# Side-chain replacements in a minibinder for an Enterococcus SMI1/KNR4 family protein

Target, an SMI1/KNR4 family protein from Enterococcus (possibly one domain of it): MRNGMLELTDRVGLDYYFVSLSTEKDSLVIRSLNNYCKPIDKAVKLAEIEELTFGAEGELDFICFDYEEEHYHFIDYGNHLMPFLSDILRPLSVSY

Starting minibinder: NKSEEEIEEFLKNLRNYLLRMAARQIIKIAREFGLSDEEVNFLMAYARKRIEEIMEEVAKELLQ

All structures and outcomes here are computed predictions, and no binding has been measured.

## Where the helices meet the target's strands

The predicted outcome of N41V is a gain in binding to the target. In the binder's second helix, Asn41 lies against target Phe18. Valine keeps that contact and adds target Cys37, while binder Asp37 comes to rest on target Leu33. A nonpolar side chain probably suits this aromatic surface better than an amide, which gives up water when buried. This variant becomes the working design.

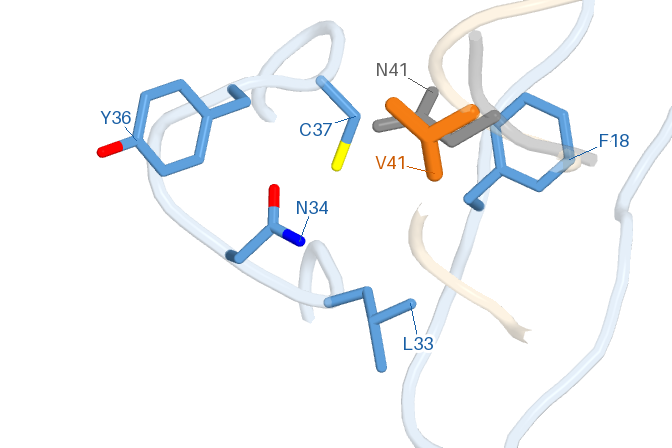
N41V near target Phe18, Tyr36 and Cys37, with the old side chain in gray, the new one in orange and target residues in blue. Throughout, dashed lines are the polar contacts of just the one model drawn; the description keeps to bonds found in a majority of the models.

Next is I27L, and relative to the working design, predicted binding improves. From the first helix, both isoleucine and leucine fit against target Met5, Leu60, Ile75 and Tyr77. With the partners unchanged, the gain may come from leucine's shape or its greater preference for helices. Nearby contacts shift too: binder Lys28 reaches target Leu60 and binder Met44 reaches target Met5, while binder Arg31 and Asp37 each give up a hydrogen bond. Leu27 is carried forward.

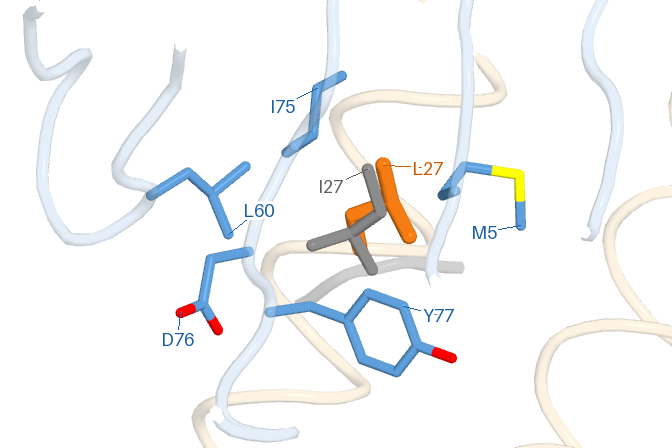
I27L among target Met5, Leu60, Ile75 and Tyr77.

K28V, E32R and M44V, applied together, yield a design predicted to bind more tightly. Val28 takes over the lysine's contact with target Leu60, and the shorter Val44 still meets target Met5 and Tyr16. Glu32 has no lasting partner, whereas Arg32 forms a salt bridge with target Glu59. Binder Arg31 also pairs with target Asp61, although binder Arg20 loses target Glu7. Positive charge plausibly suits this acidic edge, but the credit cannot be divided among the replacements. All three enter the working design.

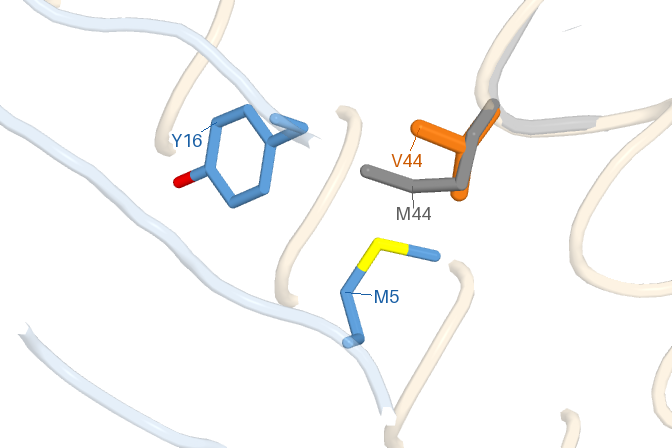
M44V beside target Met5 and Tyr16.

Here R20L, A23L and L27N are examined together, and predicted binding is greatly diminished. In the working design, Arg20 touches target Leu14, Ala23 lies against target Tyr16, and Leu27 occupies the hydrophobic patch around target Leu60. The variant has no reliable docked structure, so its contacts cannot be read. An amide in that patch and extra bulk against the tyrosine are both plausible causes. The working design stays as it is.

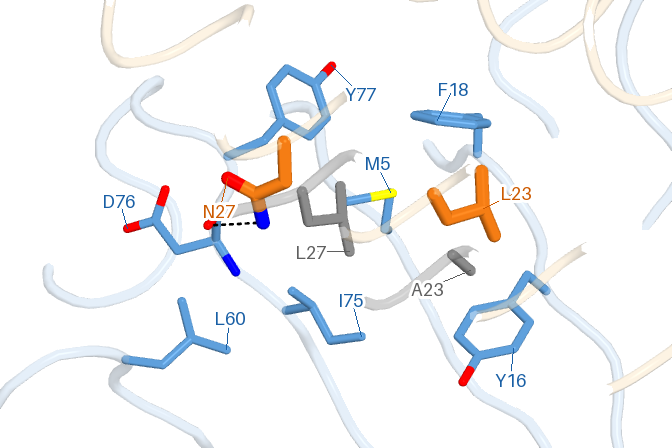
L27N and A23L with target Met5, Tyr16, Leu60, Ile75 and Tyr77.

The computed outcome of R24L, D37N and V41I is a loss of binding. Arg24 forms salt bridges with target Glu7 and Glu57 and leans on target Phe62, while leucine only grazes target Leu60 and Ile75. Asn37 keeps the aspartate's hydrogen bond to target Tyr77 but trades target Phe18 for Leu33. Ile41 adds target Cys37 to the valine's partners, Phe18 and Tyr36. The missing salt bridges may matter most, though binder Val44 also loses its packing. None of these replacements is kept.

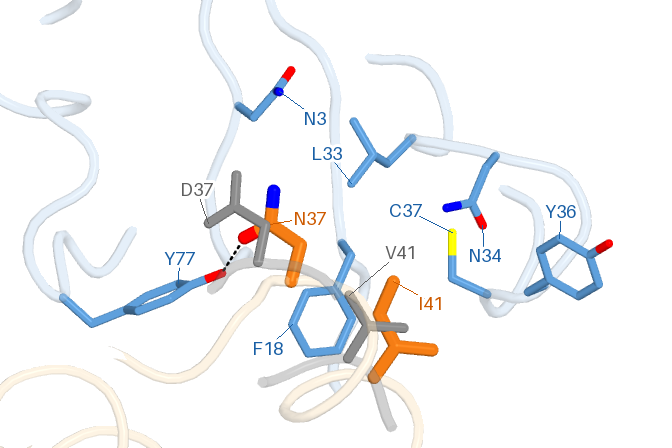
V41I and D37N near target Phe18, Leu33, Tyr36, Cys37 and Tyr77.

With V44W, predicted binding deteriorates sharply. Tryptophan retains the valine's contacts with target Met5 and Tyr16 and adds Phe18. Over on the first helix, however, binder Asn16 loses its hydrogen bond to the backbone of target Leu14, and binder Arg24 loses target Glu7 and Phe62. The large ring probably does not fit without shifting the binder, so touching more of the target brings no benefit. Val44 stays.

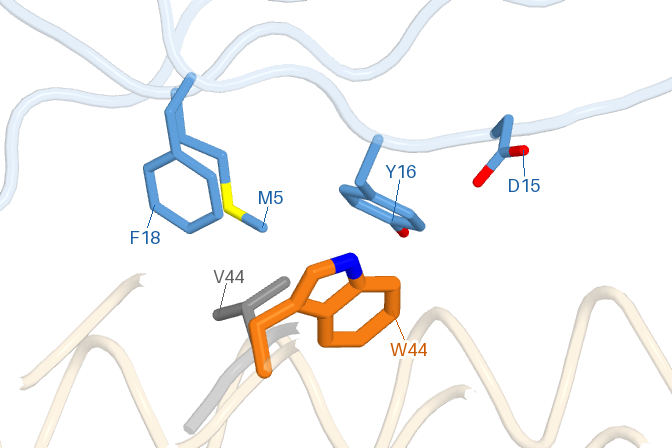
V44W against target Met5, Tyr16 and Phe18.

R24Y yields a binder predicted to hold the target more loosely. Tyrosine rests on target Glu57 and Leu60 but cannot replace the arginine's salt bridges to Glu7 and Glu57. Binder Arg20 picks up target Glu7, yet the link from binder Arg31 to target Asp61 and the backbone hydrogen bond made by binder Asn16 both disappear. This single replacement suggests that position 24 needs a positive charge between the glutamates, and Arg24 is retained.

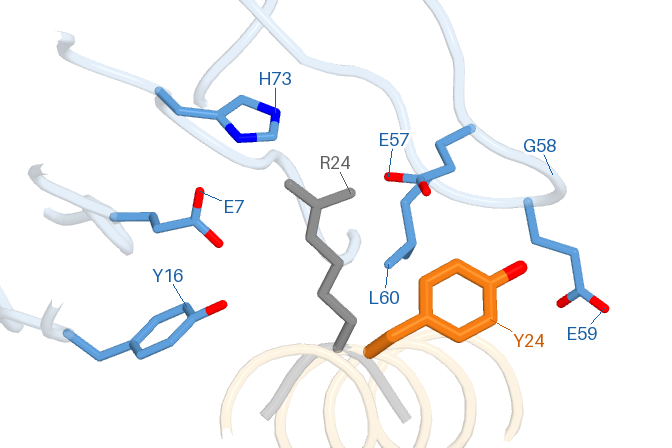
R24Y near target Glu7, Glu57 and Leu60.

## The binder's N-terminal stretch

When N1G is examined, predicted binding is essentially unaffected. The binder's first residue sits in a loop and makes no persistent contact with the target as either asparagine or glycine. Removing its side chain costs nothing evident and offers nothing, so the working design keeps Asn1.

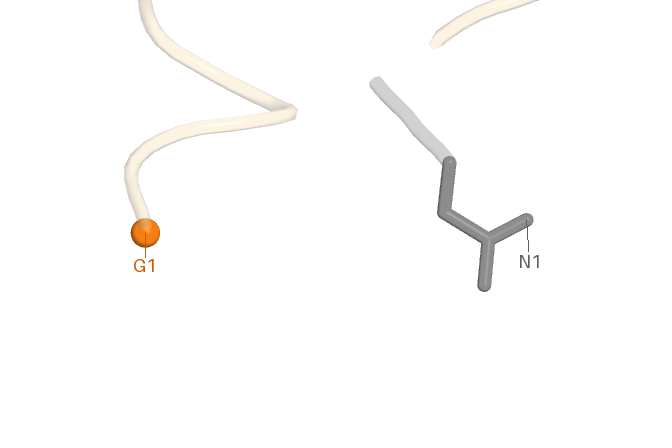
N1G, with the old binder laid onto the new pose and no target residue close enough to be drawn.

The predicted outcome of E8R is no real change in binding. This reverses a charge early in the first helix, where neither glutamate nor arginine engages the target. Added positive charge apparently does little without an acidic partner in reach. Glu8 remains.

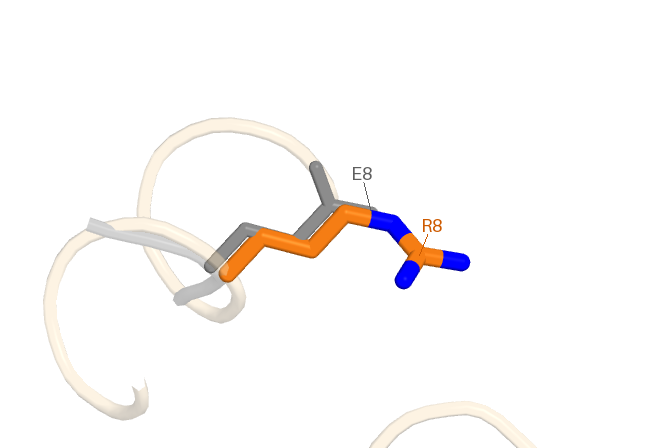
E8R, with no target residue near enough to be shown.

## Contacts along both helices

With A45F, predicted binding holds about level. Ala45, in the second helix, touches only target Tyr36. Phenylalanine spreads across target Met5, Tyr16, Tyr17, Phe18, Tyr36 and Cys37, but binder Val44 loses target Tyr16 and binder Arg24 loses target Phe62. There seems to be room for a ring here, with the new packing perhaps offset by what it displaces. The replacement is not adopted.

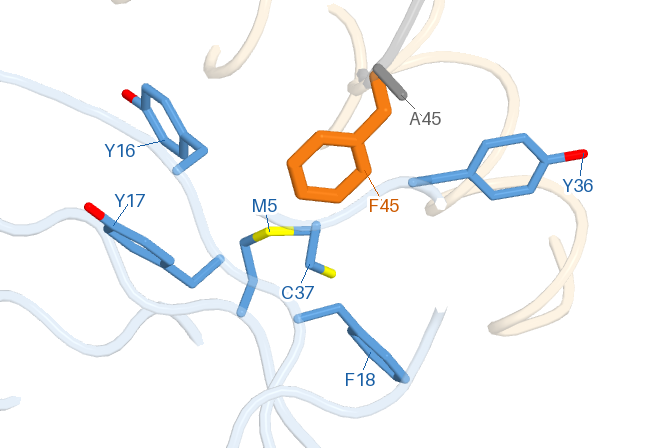
A45F among target Met5, Tyr16, Tyr17, Phe18, Tyr36 and Cys37.

R15E yields a design with weaker predicted binding. Arg15, in the first helix, forms a salt bridge with target Asp15 and a hydrogen bond to the backbone of target Leu14. Glutamate makes no stable contact at all. It probably cannot serve as the hydrogen-bond donor, and its charge would repel the aspartate. The working design keeps Arg15.

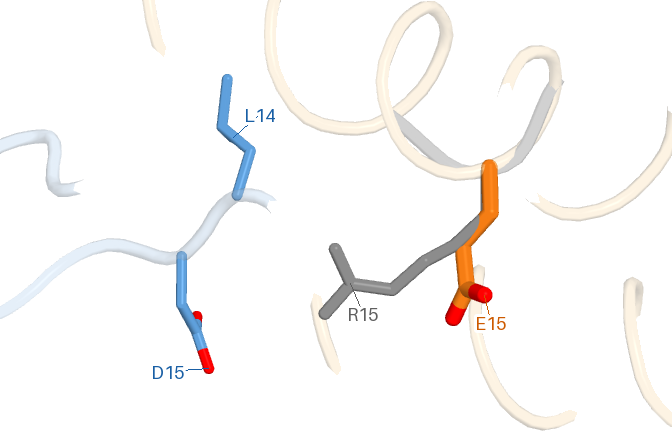
R15E beside target Leu14 and Asp15.

R20L, L27P and V40L are examined as a set, and predicted binding is severely diminished. They replace side chains that contact target Leu14, the Leu60 patch and Tyr77, respectively. No trustworthy pose emerges for the variant. Proline lacks the backbone NH that a helix needs and may distort the first helix right at its hydrophobic anchor, although the other two replacements cannot be cleared. All three are dropped.

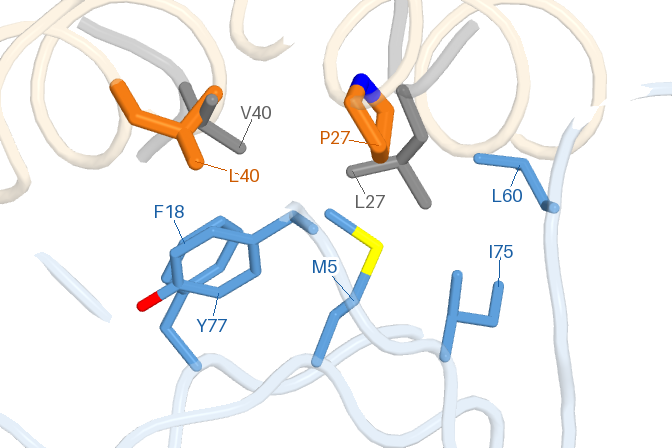
L27P and V40L with target Met5, Phe18, Leu60, Ile75 and Tyr77.

## Around target Tyr16 and Phe18

The predicted outcome of A23I, R24Q and R32Y is a large loss of binding. Ile23 meets target Tyr16, as alanine does. Gln24 only brushes target Glu57 and Leu60, without the arginine's salt bridges, and Tyr32 loses hold of target Glu59. Binder Asn16 also loses its hydrogen bond to target Leu14, and binder Leu19 comes off the same residue. Lost charge pairing and crowding at position 23 may both contribute, and the variant is set aside.

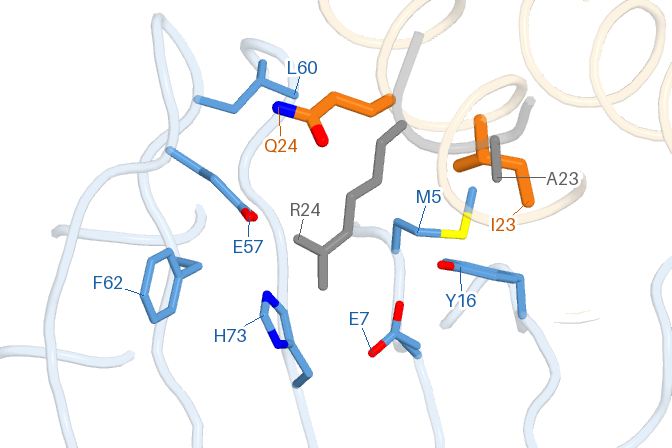
R24Q and A23I near target Glu7, Tyr16, Glu57, Leu60 and Phe62.

With A23F alone, predicted binding deteriorates steeply. Phenylalanine has the same partner as alanine, target Tyr16, but the surrounding contacts change. The hydrogen bond from binder Asn16 to target Leu14 is lost, as is the packing of binder Leu19 on that residue, and binder Arg24 moves from target Phe62 to Ile75. The likely reading is that alanine lets the helix lie close to the tyrosine, while a ring props it away. Ala23 is kept.

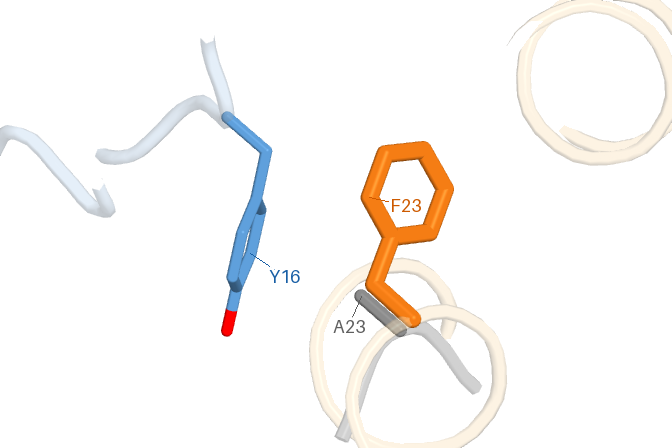
A23F against target Tyr16.

V41Y yields a binder predicted to be about equivalent to the working design. Tyrosine keeps the valine's contacts with target Phe18 and Tyr36 and extends to Leu33. Meanwhile binder Asp37 loses target Phe18, and binder Val44 exchanges target Met5 for Phe18. This site appears open enough to accept either a small or a large hydrophobic group. With no clear gain, Val41 stays.

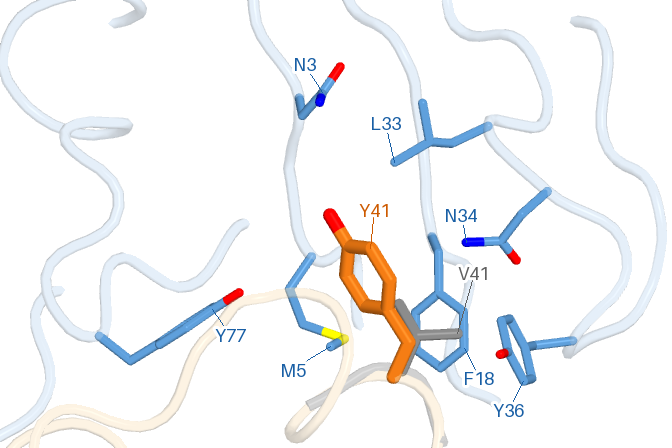
V41Y near target Phe18, Leu33 and Tyr36.

Here A23Y is examined, and predicted binding is strongly diminished. Tyrosine reaches target Met5 as well as the alanine's partner, Tyr16. As with phenylalanine, binder Asn16 loses its hydrogen bond to target Leu14, binder Leu19 leaves that residue, and binder Arg24 leaves target Phe62. The recurring pattern supports a size limit at position 23, and the working design is unchanged.

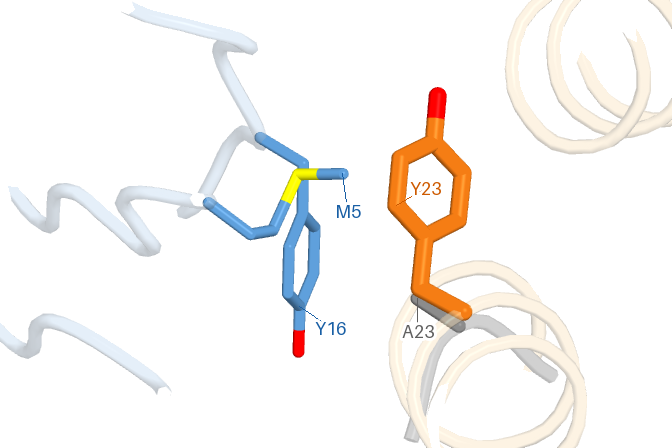
A23Y beside target Met5 and Tyr16.

The computed outcome of R24N, E38K and V44I is a large loss of binding. Asn24 removes the charge that pairs with target Glu7 and Glu57. Lys38 replaces a glutamate with no regular partner, and Ile44 enlarges the side chain facing target Met5 and Tyr16. The variant's placement is too uncertain to assign contacts. Losing Arg24 fits the other results at that position, but its share is not isolated. None of the three is carried forward.

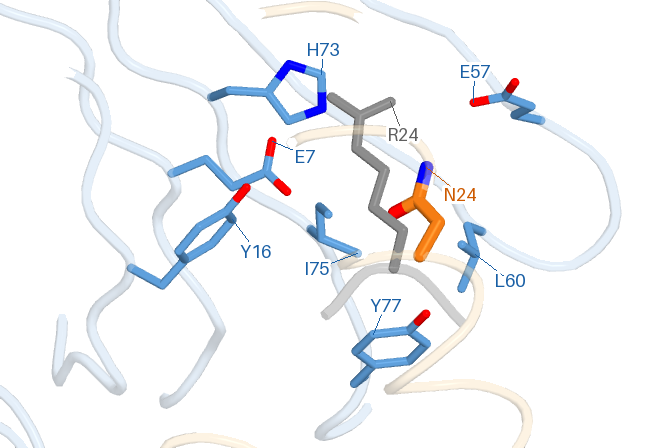
R24N near target Glu7, Tyr16, Glu57 and Leu60.

## The rim near target Gly13 and Leu33

With K12W, predicted binding remains much the same. Lys12, in the first helix, skims target Arg11, Val12 and Gly13. Tryptophan settles on Gly13, and binder Leu19 gains a contact with target Asp15. Such a shallow contact probably buries too little of the ring to help, so Lys12 remains.

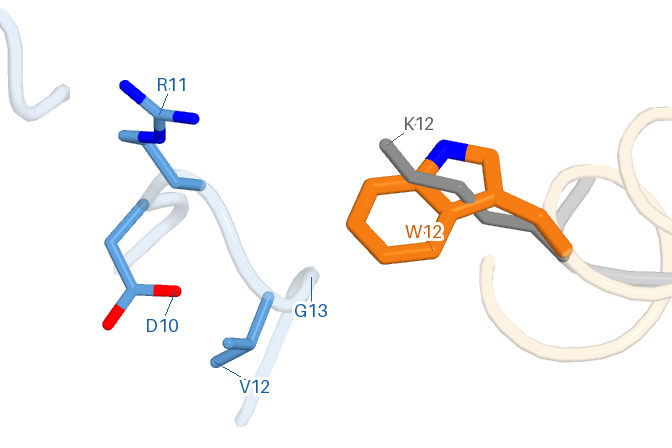
K12W near target Arg11, Val12 and Gly13.

R15M, D37W and E38I together yield a binder predicted to be far looser. Met15 makes neither of the arginine's bonds to target Leu14 and Asp15. Trp37 lies on target Leu33 and Asn34, giving up the aspartate's contact with Phe18 and hydrogen bond to Tyr77. Position 38 finds no partner as either glutamate or isoleucine. Binder Val44 and Ala45 also lose their packing, which suggests that the second helix has shifted. The cause cannot be pinned on one replacement, and the variant is discarded.

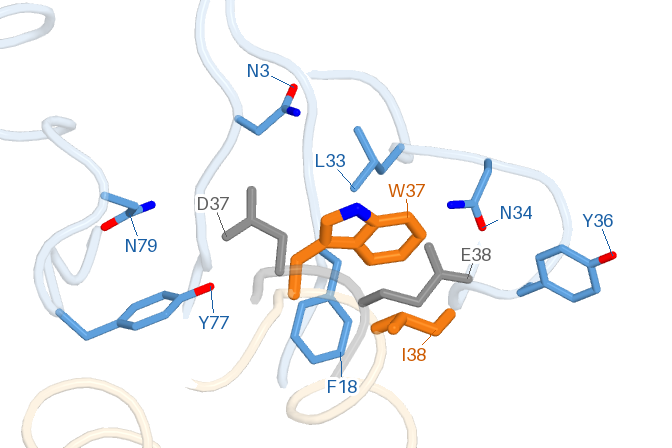
D37W and E38I near target Phe18, Leu33, Asn34 and Tyr77.

## The resulting interface

The best design carries I27L, K28V, E32R, N41V and M44V. Its modelled interface is confident, and it is predicted to bind far better than the starting minibinder.

Final sequence: NKSEEEIEEFLKNLRNYLLRMAARQILVIARRFGLSDEEVVFLVAYARKRIEEIMEEVAKELLQ

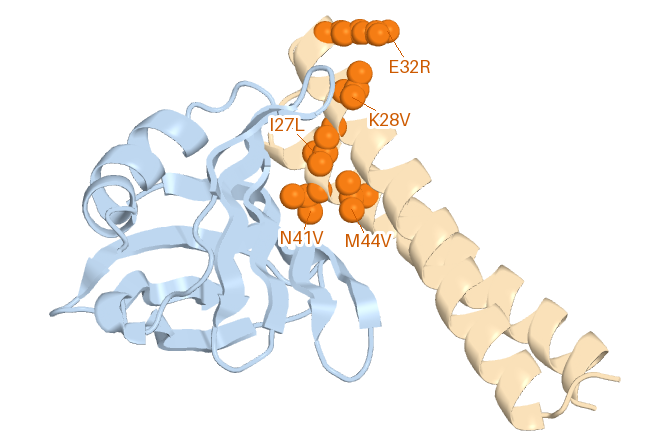
The whole final complex, with the target in pale blue, the binder in pale orange and the side chains that differ from the start as orange spheres.

The predictions favor a closely fitted hydrophobic centre. Binder position 27 does best with leucine against target Met5, Leu60, Ile75 and Tyr77. Position 23 needs to stay small over target Tyr16, since every variant that enlarges the alanine fares far worse. Position 44 accommodates valine or methionine, and position 41 suits a hydrophobic group such as valine on target Phe18. Binder Leu19, Val28 and Val40 complete the packing.

Around that centre, the predictions favor arginines facing the target's acidic residues. The evidence is clearest for binder Arg15 at target Asp15 and binder Arg24 between target Glu7 and Glu57. Binder Arg31, Arg32 and Arg48 pair with target Asp61, Glu59 and Asp15, respectively, though their separate contributions are untested. Hydrogen bonds from binder Asn16 to the backbone of target Leu14 and from binder Asp37 to target Tyr77 add polar anchors.

The changes to avoid are bulk at position 23, tryptophan at 44, loss of the arginine at 15 or 24, and probably a polar residue or proline at 27. Aromatic rings at binder positions 12, 41 and 45 are tolerated without predicted gain, as are the replacements tried at 1 and 8. Additional contact appears worthwhile only if both helices stay seated and the charge pairs hold.